# Fitting a minibinder to a putative pterin-4-alpha-carbinolamine dehydratase

The surface this binder covers is formed by two helices and their neighboring loops, with nonpolar side chains lying among polar and charged ones. It belongs to a putative pterin-4-alpha-carbinolamine dehydratase from Actinomycetes. The binder is a 67-residue protein with three helices and a C-terminal tail.

Target sequence: MLSDDEVARALQDLTGWTGDARSISRTWTVKGFNGAVQLANVVAWAANRANHHPDIRIHDYKCVTVTSLTHDEGGTTEHDLALARRLNGILDA

Starting binder sequence: SMTREQQIERLKNLIAAFASLANGGAPPTKAAARRFAESLSAEEREDLIPIMQNIVDDYIYGPDDDQ

Modelled complex:
């Protein structure tokens, strides 16, 4: 797993993502509940393609928080960063 | 069915549109959206296009849920 400093350095290039050696996360706020569900579907698609599955939380009816860690390592790895980069490629062009 | 170029063009426009709408109408970065769309396989583009279309449609035509 990556250290706190390694994660902090990687996140400098990952707009919207926060975290540390334990996990990384990003929250999107969209127009409404249907949009939040649709955004969760984008995340699910990306996770299946990466074979790396984050926690996806739809909350406050129009917010989606994605939290990623590598359970076998007990923390953040390059797999989590790769997923974040892919999501930003889809959602933050 | 769509050609590779049609898939790339369609997905590029959807990615850029969502990014612009979600960021308060900020100008889209279509070059980055195109590069991402080009990096995908034909199957990936085919899968993602309807998903992205649904998000963009909801932003344009869906109700505003202000709480």

All structures and binding outcomes here are computed predictions, not laboratory measurements. Each mutant is made from the baseline, the best design so far, and compared with it. Edits always refer to the binder.

## Helix 3 and the tail

Q: Binder Ile51, in helix 3, rests against target Asn41, Val42 and Trp45. How does Ile51Leu fare?

A: It outperforms the starting design in silico by a wide margin and becomes the baseline. Of those partners Leu51 keeps only Trp45, but binder Asp47 gains a hydrogen bond to that tryptophan, binder Met52 reaches target Leu91, and the backbone of binder Asp66 bonds to target Tyr61. Leucine branches farther from the backbone than isoleucine, which may let the whole helix settle better.

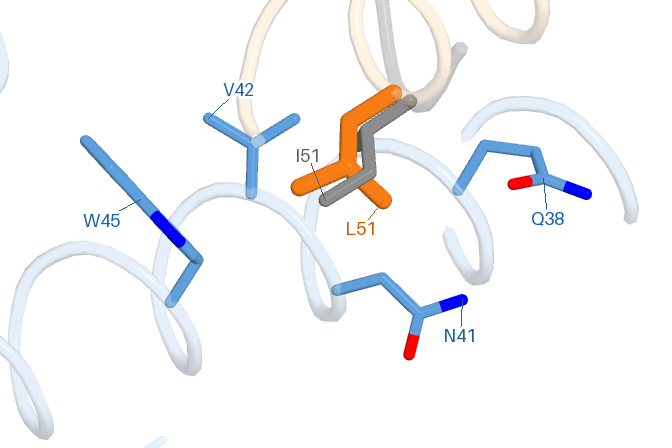
Ile51Leu beside target Gln38, Asn41, Val42 and Trp45, with the old side chain gray, the new one orange and target residues blue. Each close-up shows one of several predicted models, with close polar atoms joined by dashes; some don't hold up in repeat predictions, and the text doesn't count them.

Q: Binder Glu43, in helix 3, grazes target Arg49, while the backbone of binder Gly62, in the tail, hydrogen-bonds to target Lys31. What does Glu43Trp/Gly62Arg do?

A: The pair is computed to be strongly unfavorable and is dropped. Trp43 lies against Arg49, but Arg62 only brushes target Lys31 and Asn34. The backbone bond disappears, as does the salt bridge from binder Asp64 to Lys31. A positive charge near that lysine could unsettle the tail, although either edit may be responsible for the result.

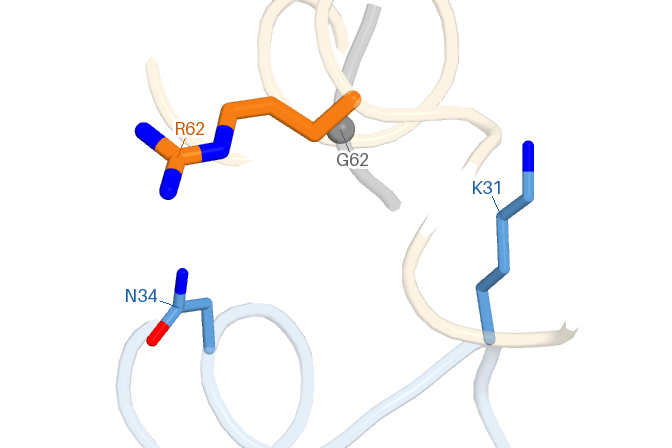
Gly62Arg with target Lys31 and Asn34.

Q: Binder Glu44, in helix 3, contacts target Trp45 and Arg49 and forms salt bridges with target Arg49 and Arg86. What follows from Glu44Gln?

A: This mutant underperforms in silico, so Glu44 stays. Glutamine still lies against Trp45 and Arg49, but its neutral amide cannot form salt bridges. Since the side chains are nearly the same size, the loss of negative charge beside the arginines is the likely cause.

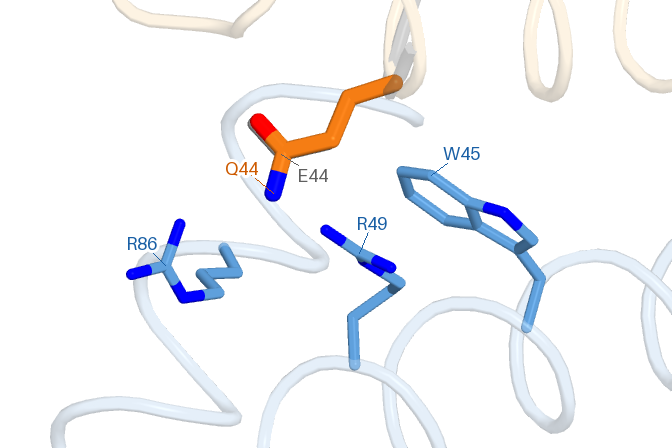
Glu44Gln with target Trp45, Arg49 and Arg86.

## Along the target's C-terminal helix

Q: Binder Phe18, in helix 1, touches target Val30 and Leu91. What is the effect of Phe18Leu?

A: The edit is computed to be very unfavorable, and Phe18 remains. Leu18 holds on to Leu91 but no longer reaches Val30, and the binder's tail loses hydrogen bonds to target Phe33 and Tyr61. The aromatic ring probably spans a gap that the smaller leucine cannot fill.

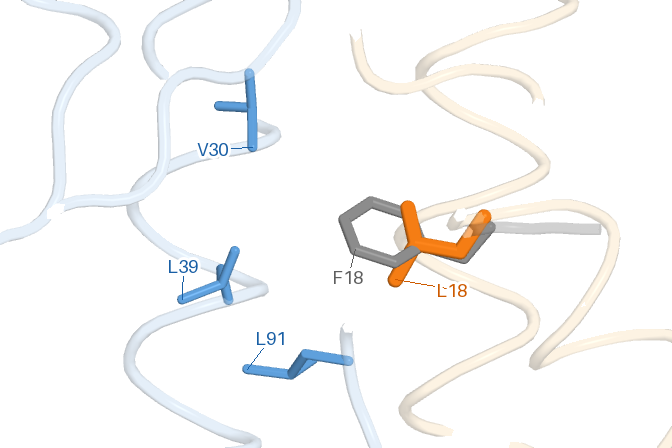
Phe18Leu among target Val30, Leu39 and Leu91.

Q: Binder Leu48, in helix 3, sits against target Trp45 and Ile90. How does Leu48Lys compare?

A: It underperforms severely in silico and is set aside. The binder cannot be placed reliably on the target, so the contacts of Lys48 are unknown. A plausible explanation is the cost of stripping water from a charged amine to bury it among nonpolar groups.

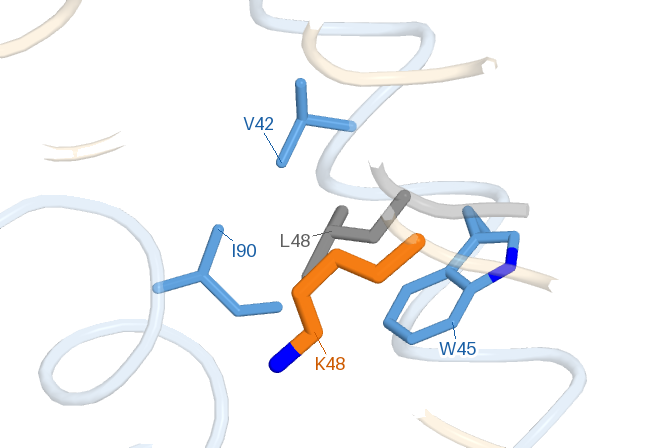
Leu48Lys with target Val42, Trp45 and Ile90.

Q: Binder Phe36, in helix 2, covers target Arg86, Gly89 and Ile90. What happens with Phe36Thr?

A: The change is computed to be favorable and joins the baseline. Thr36 still touches Gly89 and Ile90 and adds a hydrogen bond to the Gly89 backbone. Target Arg86 trades its salt bridge with binder Glu44 for a hydrogen bond with binder Ser39. Glycine leaves its backbone accessible, so a small side chain bearing a hydroxyl may suit this spot better than a ring.

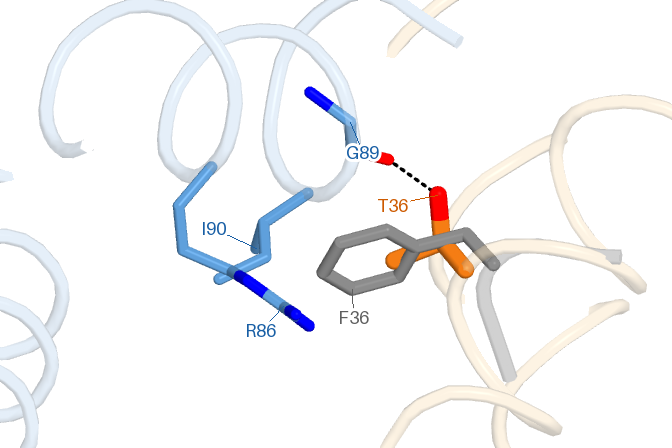
Phe36Thr beside target Arg86, Gly89 and Ile90.

## Around the target's arginines

Q: Binder Leu40, in the loop after helix 2, makes only glancing contact with target Trp45 and Arg86. How does Leu40Ser fare?

A: It underperforms the baseline in silico, and Leu40 is kept. Ser40 hydrogen-bonds to Arg86 while binder Ser39 stops doing so, and binder Glu43 and Glu44 gain salt bridges to target Arg49 and Arg86, respectively. These contacts do not readily explain the decline. Perhaps leucine supports the binder's own fold.

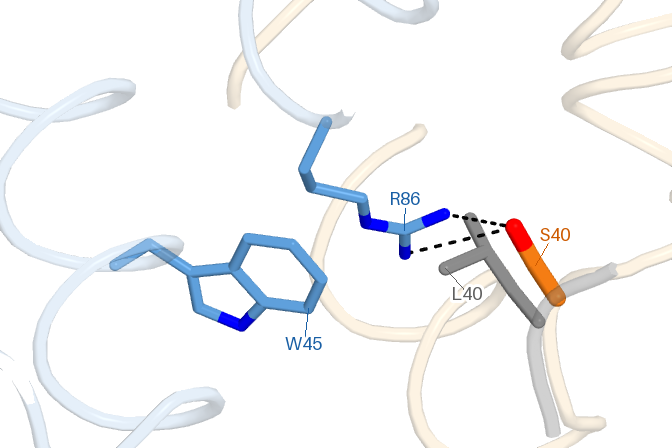
Leu40Ser with target Trp45 and Arg86.

Q: Binder Ser39, in helix 2, hydrogen-bonds to target Arg86. What comes of Ser39Thr?

A: The edit is computed to be about neutral, so the baseline retains serine. Thr39 makes the same bond to Arg86, which suggests that either hydroxyl serves and the added methyl group matters little.

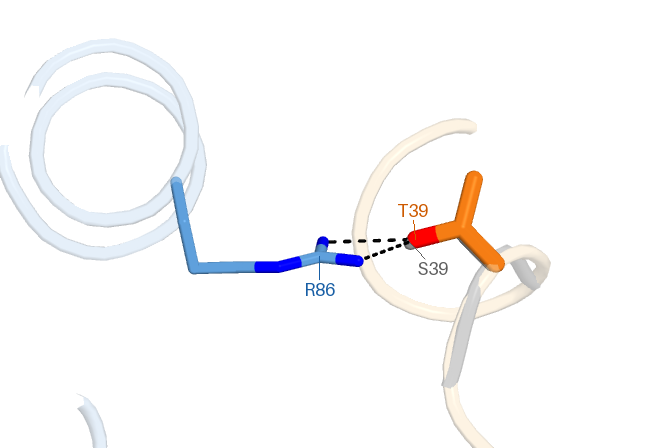
Ser39Thr beside target Arg86.

Q: Binder Glu43 lies just within reach of target Arg49. What does Glu43Leu do?

A: It is computed to be highly unfavorable and is not carried forward. No dependable arrangement of the complex emerges, and the faint original contact does not explain so large an effect. Both mutants that remove this glutamate fare poorly, so its charge may help near the target's arginines even without a close contact.

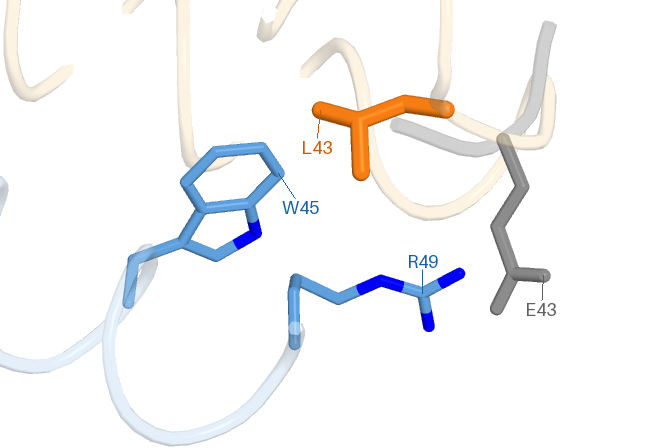
Glu43Leu overlaid on the baseline's pose, with target Trp45 and Arg49.

## Helix 2, the tail and the face of helix 3

Q: Binder Ile55, in helix 3, nestles against target Gln38, Leu39 and Val42. How does Ile55Ser compare?

A: In silico it underperforms by a large margin, leaving the baseline unchanged. The binder's position is too uncertain for new contacts to be assigned. Small, polar serine presumably leaves this largely nonpolar patch unfilled.

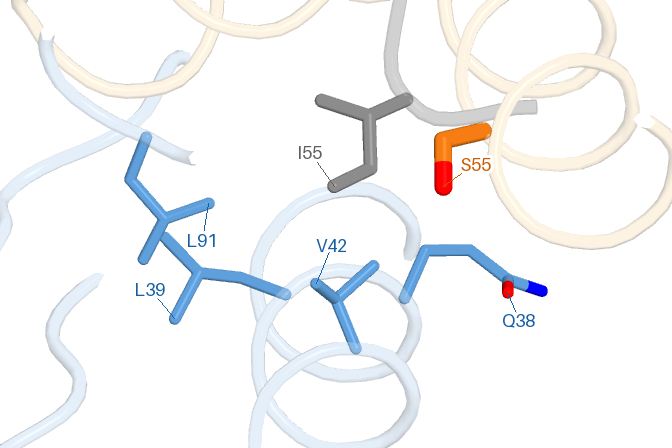
Ile55Ser with target Gln38, Leu39, Val42 and Leu91.

Q: Binder Thr36 touches target Gly89 and Ile90 and bonds to the Gly89 backbone, while binder Gln67, at the tail's tip, skims target Tyr61. What is the effect of Thr36Leu/Gln67Phe?

A: The combination is computed to be unfavorable, and neither edit is kept. Phe67 leans on Tyr61 and Leu36 preserves the packing, but the bond to Gly89 is gone, along with that between binder Ser39 and target Arg86. This fits a preference for threonine's hydroxyl at position 36, though Phe67 may also contribute.

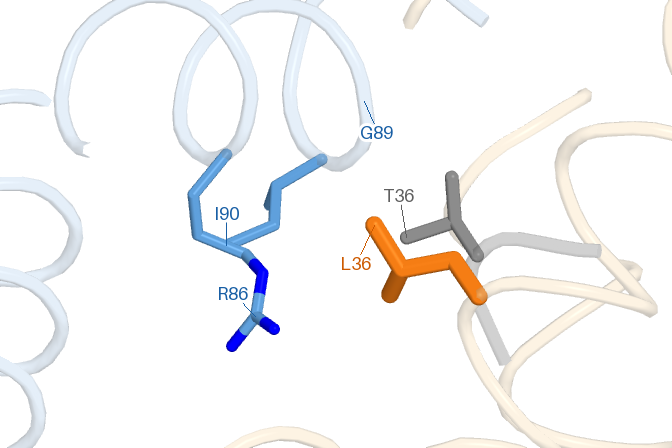
Thr36Leu with target Arg86, Gly89 and Ile90.

Q: Binder Asp47, in helix 3, lies against target Trp45 and hydrogen-bonds to it. What happens with Asp47Glu?

A: This mutant outperforms in silico and takes over as the baseline. Glu47 preserves the Trp45 contacts and adds a salt bridge to target Arg49, which also pairs with binder Glu43 in place of Glu44. Binder Leu40 now rests on Trp45 too. The extra methylene probably lets the acid reach the arginine without leaving the tryptophan.

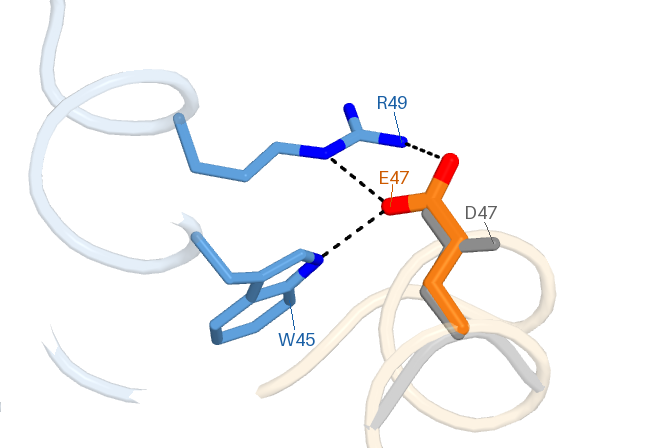
Asp47Glu beside target Trp45 and Arg49.

Q: Binder Asp58, late in helix 3, touches target Asn34 and hydrogen-bonds to the backbone of target Gly35. What follows from Asp58His?

A: The substitution is computed to be unfavorable, so Asp58 stays. His58 contacts target Asn34 and Gln38 without the Gly35 bond, and binder Tyr59 and Gly62 lose their backbone bonds to target Lys31. The bulkier ring may nudge this end of the helix away from the target's loop.

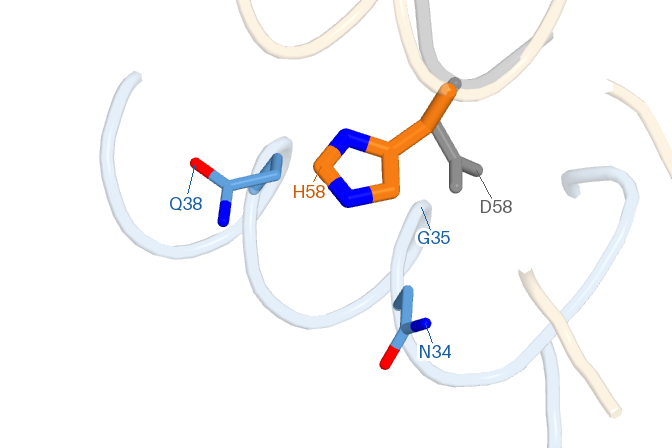
Asp58His with target Asn34, Gly35 and Gln38.

Q: Binder Thr29, in a loop, touches target Ala93 and bonds to its backbone. Binder Tyr59, in helix 3, lies over target Val30 and Lys31, with a backbone hydrogen bond to the latter. How does Thr29Asp/Tyr59Met fare?

A: The pair is computed to be favorable, and both edits enter the baseline. Asp29 all but lets go of Ala93, while Met59 keeps the tyrosine's contacts. Binder Ala19 now meets Ala93, and binder Met52 regains target Leu91. Flexible methionine may allow a closer fit, but neither edit can be credited alone.

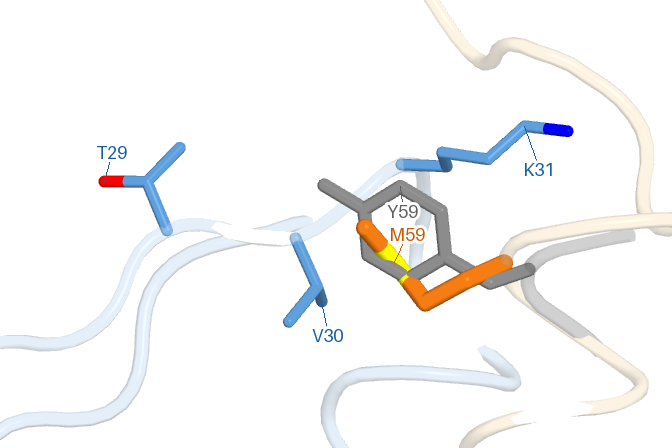
Tyr59Met with the target's Thr29, Val30 and Lys31.

Q: In this baseline, binder Ile55 rests on target Gln38. What does Ile55Leu do?

A: It underperforms sharply in silico, and isoleucine remains. Leu55 touches target Gln38 and Leu39, but binder Phe18 loses target Val30 and Leu39, and binder Arg4 comes close to the like-charged target Lys31. Leucine's shape may displace Phe18 and shift helix 1. The same swap is favorable at position 51, so its value depends on the surroundings.

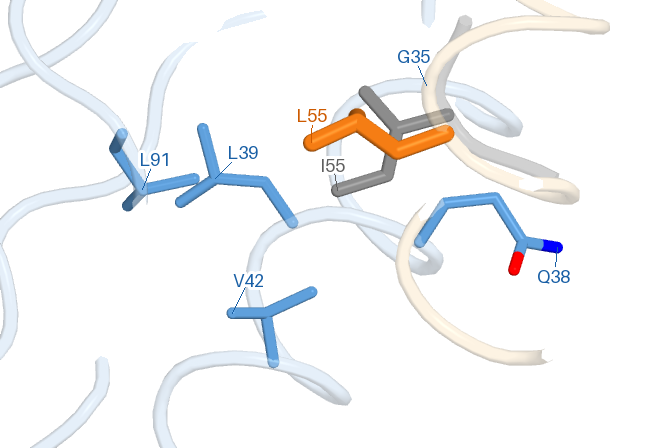
Ile55Leu among target Gly35, Gln38, Leu39, Val42 and Leu91.

Q: Binder Asp58 now sits against target Gly35 and bonds to its backbone. What comes of Asp58Ala?

A: The mutant performs about equally in silico, and the baseline keeps aspartate. Ala58 touches target Asn34 and gives up the Gly35 bond, while binder Asp65 loses its backbone bond to target Lys31. The Gly35 bond thus seems dispensable, pointing to bulk as the likelier trouble with histidine.

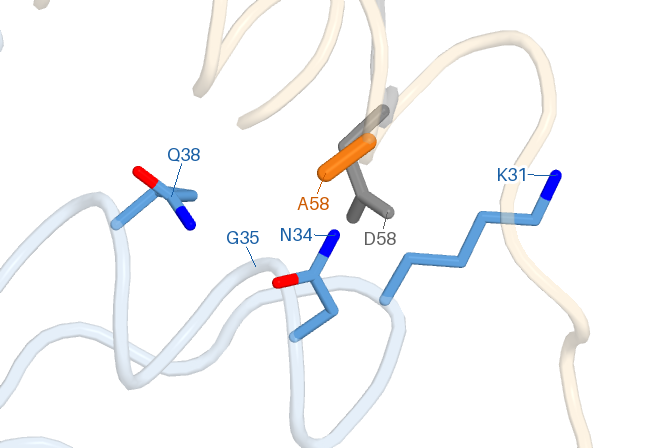
Asp58Ala with target Lys31, Asn34, Gly35 and Gln38.

Q: Binder Leu48 still contacts target Trp45 and Ile90. How does Leu48Ala compare?

A: It is computed to be unfavorable and is not adopted. Ala48 reaches Trp45 but not Ile90, and binder Ser39 loses its bond to target Arg86. Alanine probably leaves a cavity, which appears less costly than introducing lysine's charge.

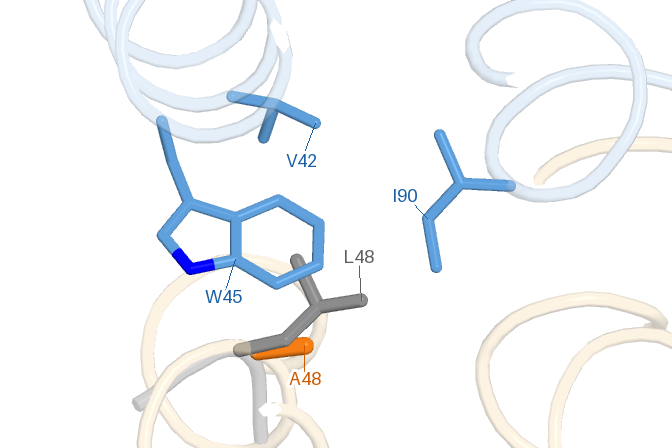
Leu48Ala with target Val42, Trp45 and Ile90.

## The whole interface

The best design carries Thr29Asp/Phe36Thr/Asp47Glu/Ile51Leu/Tyr59Met and far outperforms the starting binder in silico.

Final binder sequence: SMTREQQIERLKNLIAAFASLANGGAPPDKAAARRTAESLSAEEREELIPLMQNIVDDMIYGPDDDQ

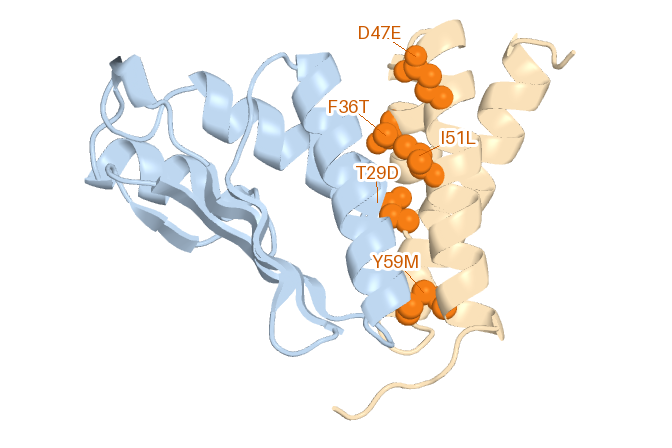
The final complex, with the target pale blue, the binder pale orange and side chains that differ from the start as orange spheres.

The predictions favor a closely fitted nonpolar center: binder Phe18 across target Val30, Leu39 and Leu91, binder Leu48 against target Trp45 and Ile90, binder Leu51 on that same tryptophan, and binder Ile55 beside target Gln38. Shape matters enough that leucine and isoleucine are not interchangeable at 51 or 55.

Around this center, they favor glutamates at binder positions 43, 44 and 47 near target Arg49, threonine at 36 against the backbone of target Gly89, and leucine at 40. Binder position 39 accepts serine or threonine, and 58 accepts aspartate or alanine. Binder Asp29 and Met59 are supported only as a pair.

The predictions disfavor shrinking the central nonpolar side chains, placing a charge among them, removing the acids near the target's arginines, or adding bulk at binder position 58. More tentatively, they also argue against edits that loosen the tail's hold on target Lys31.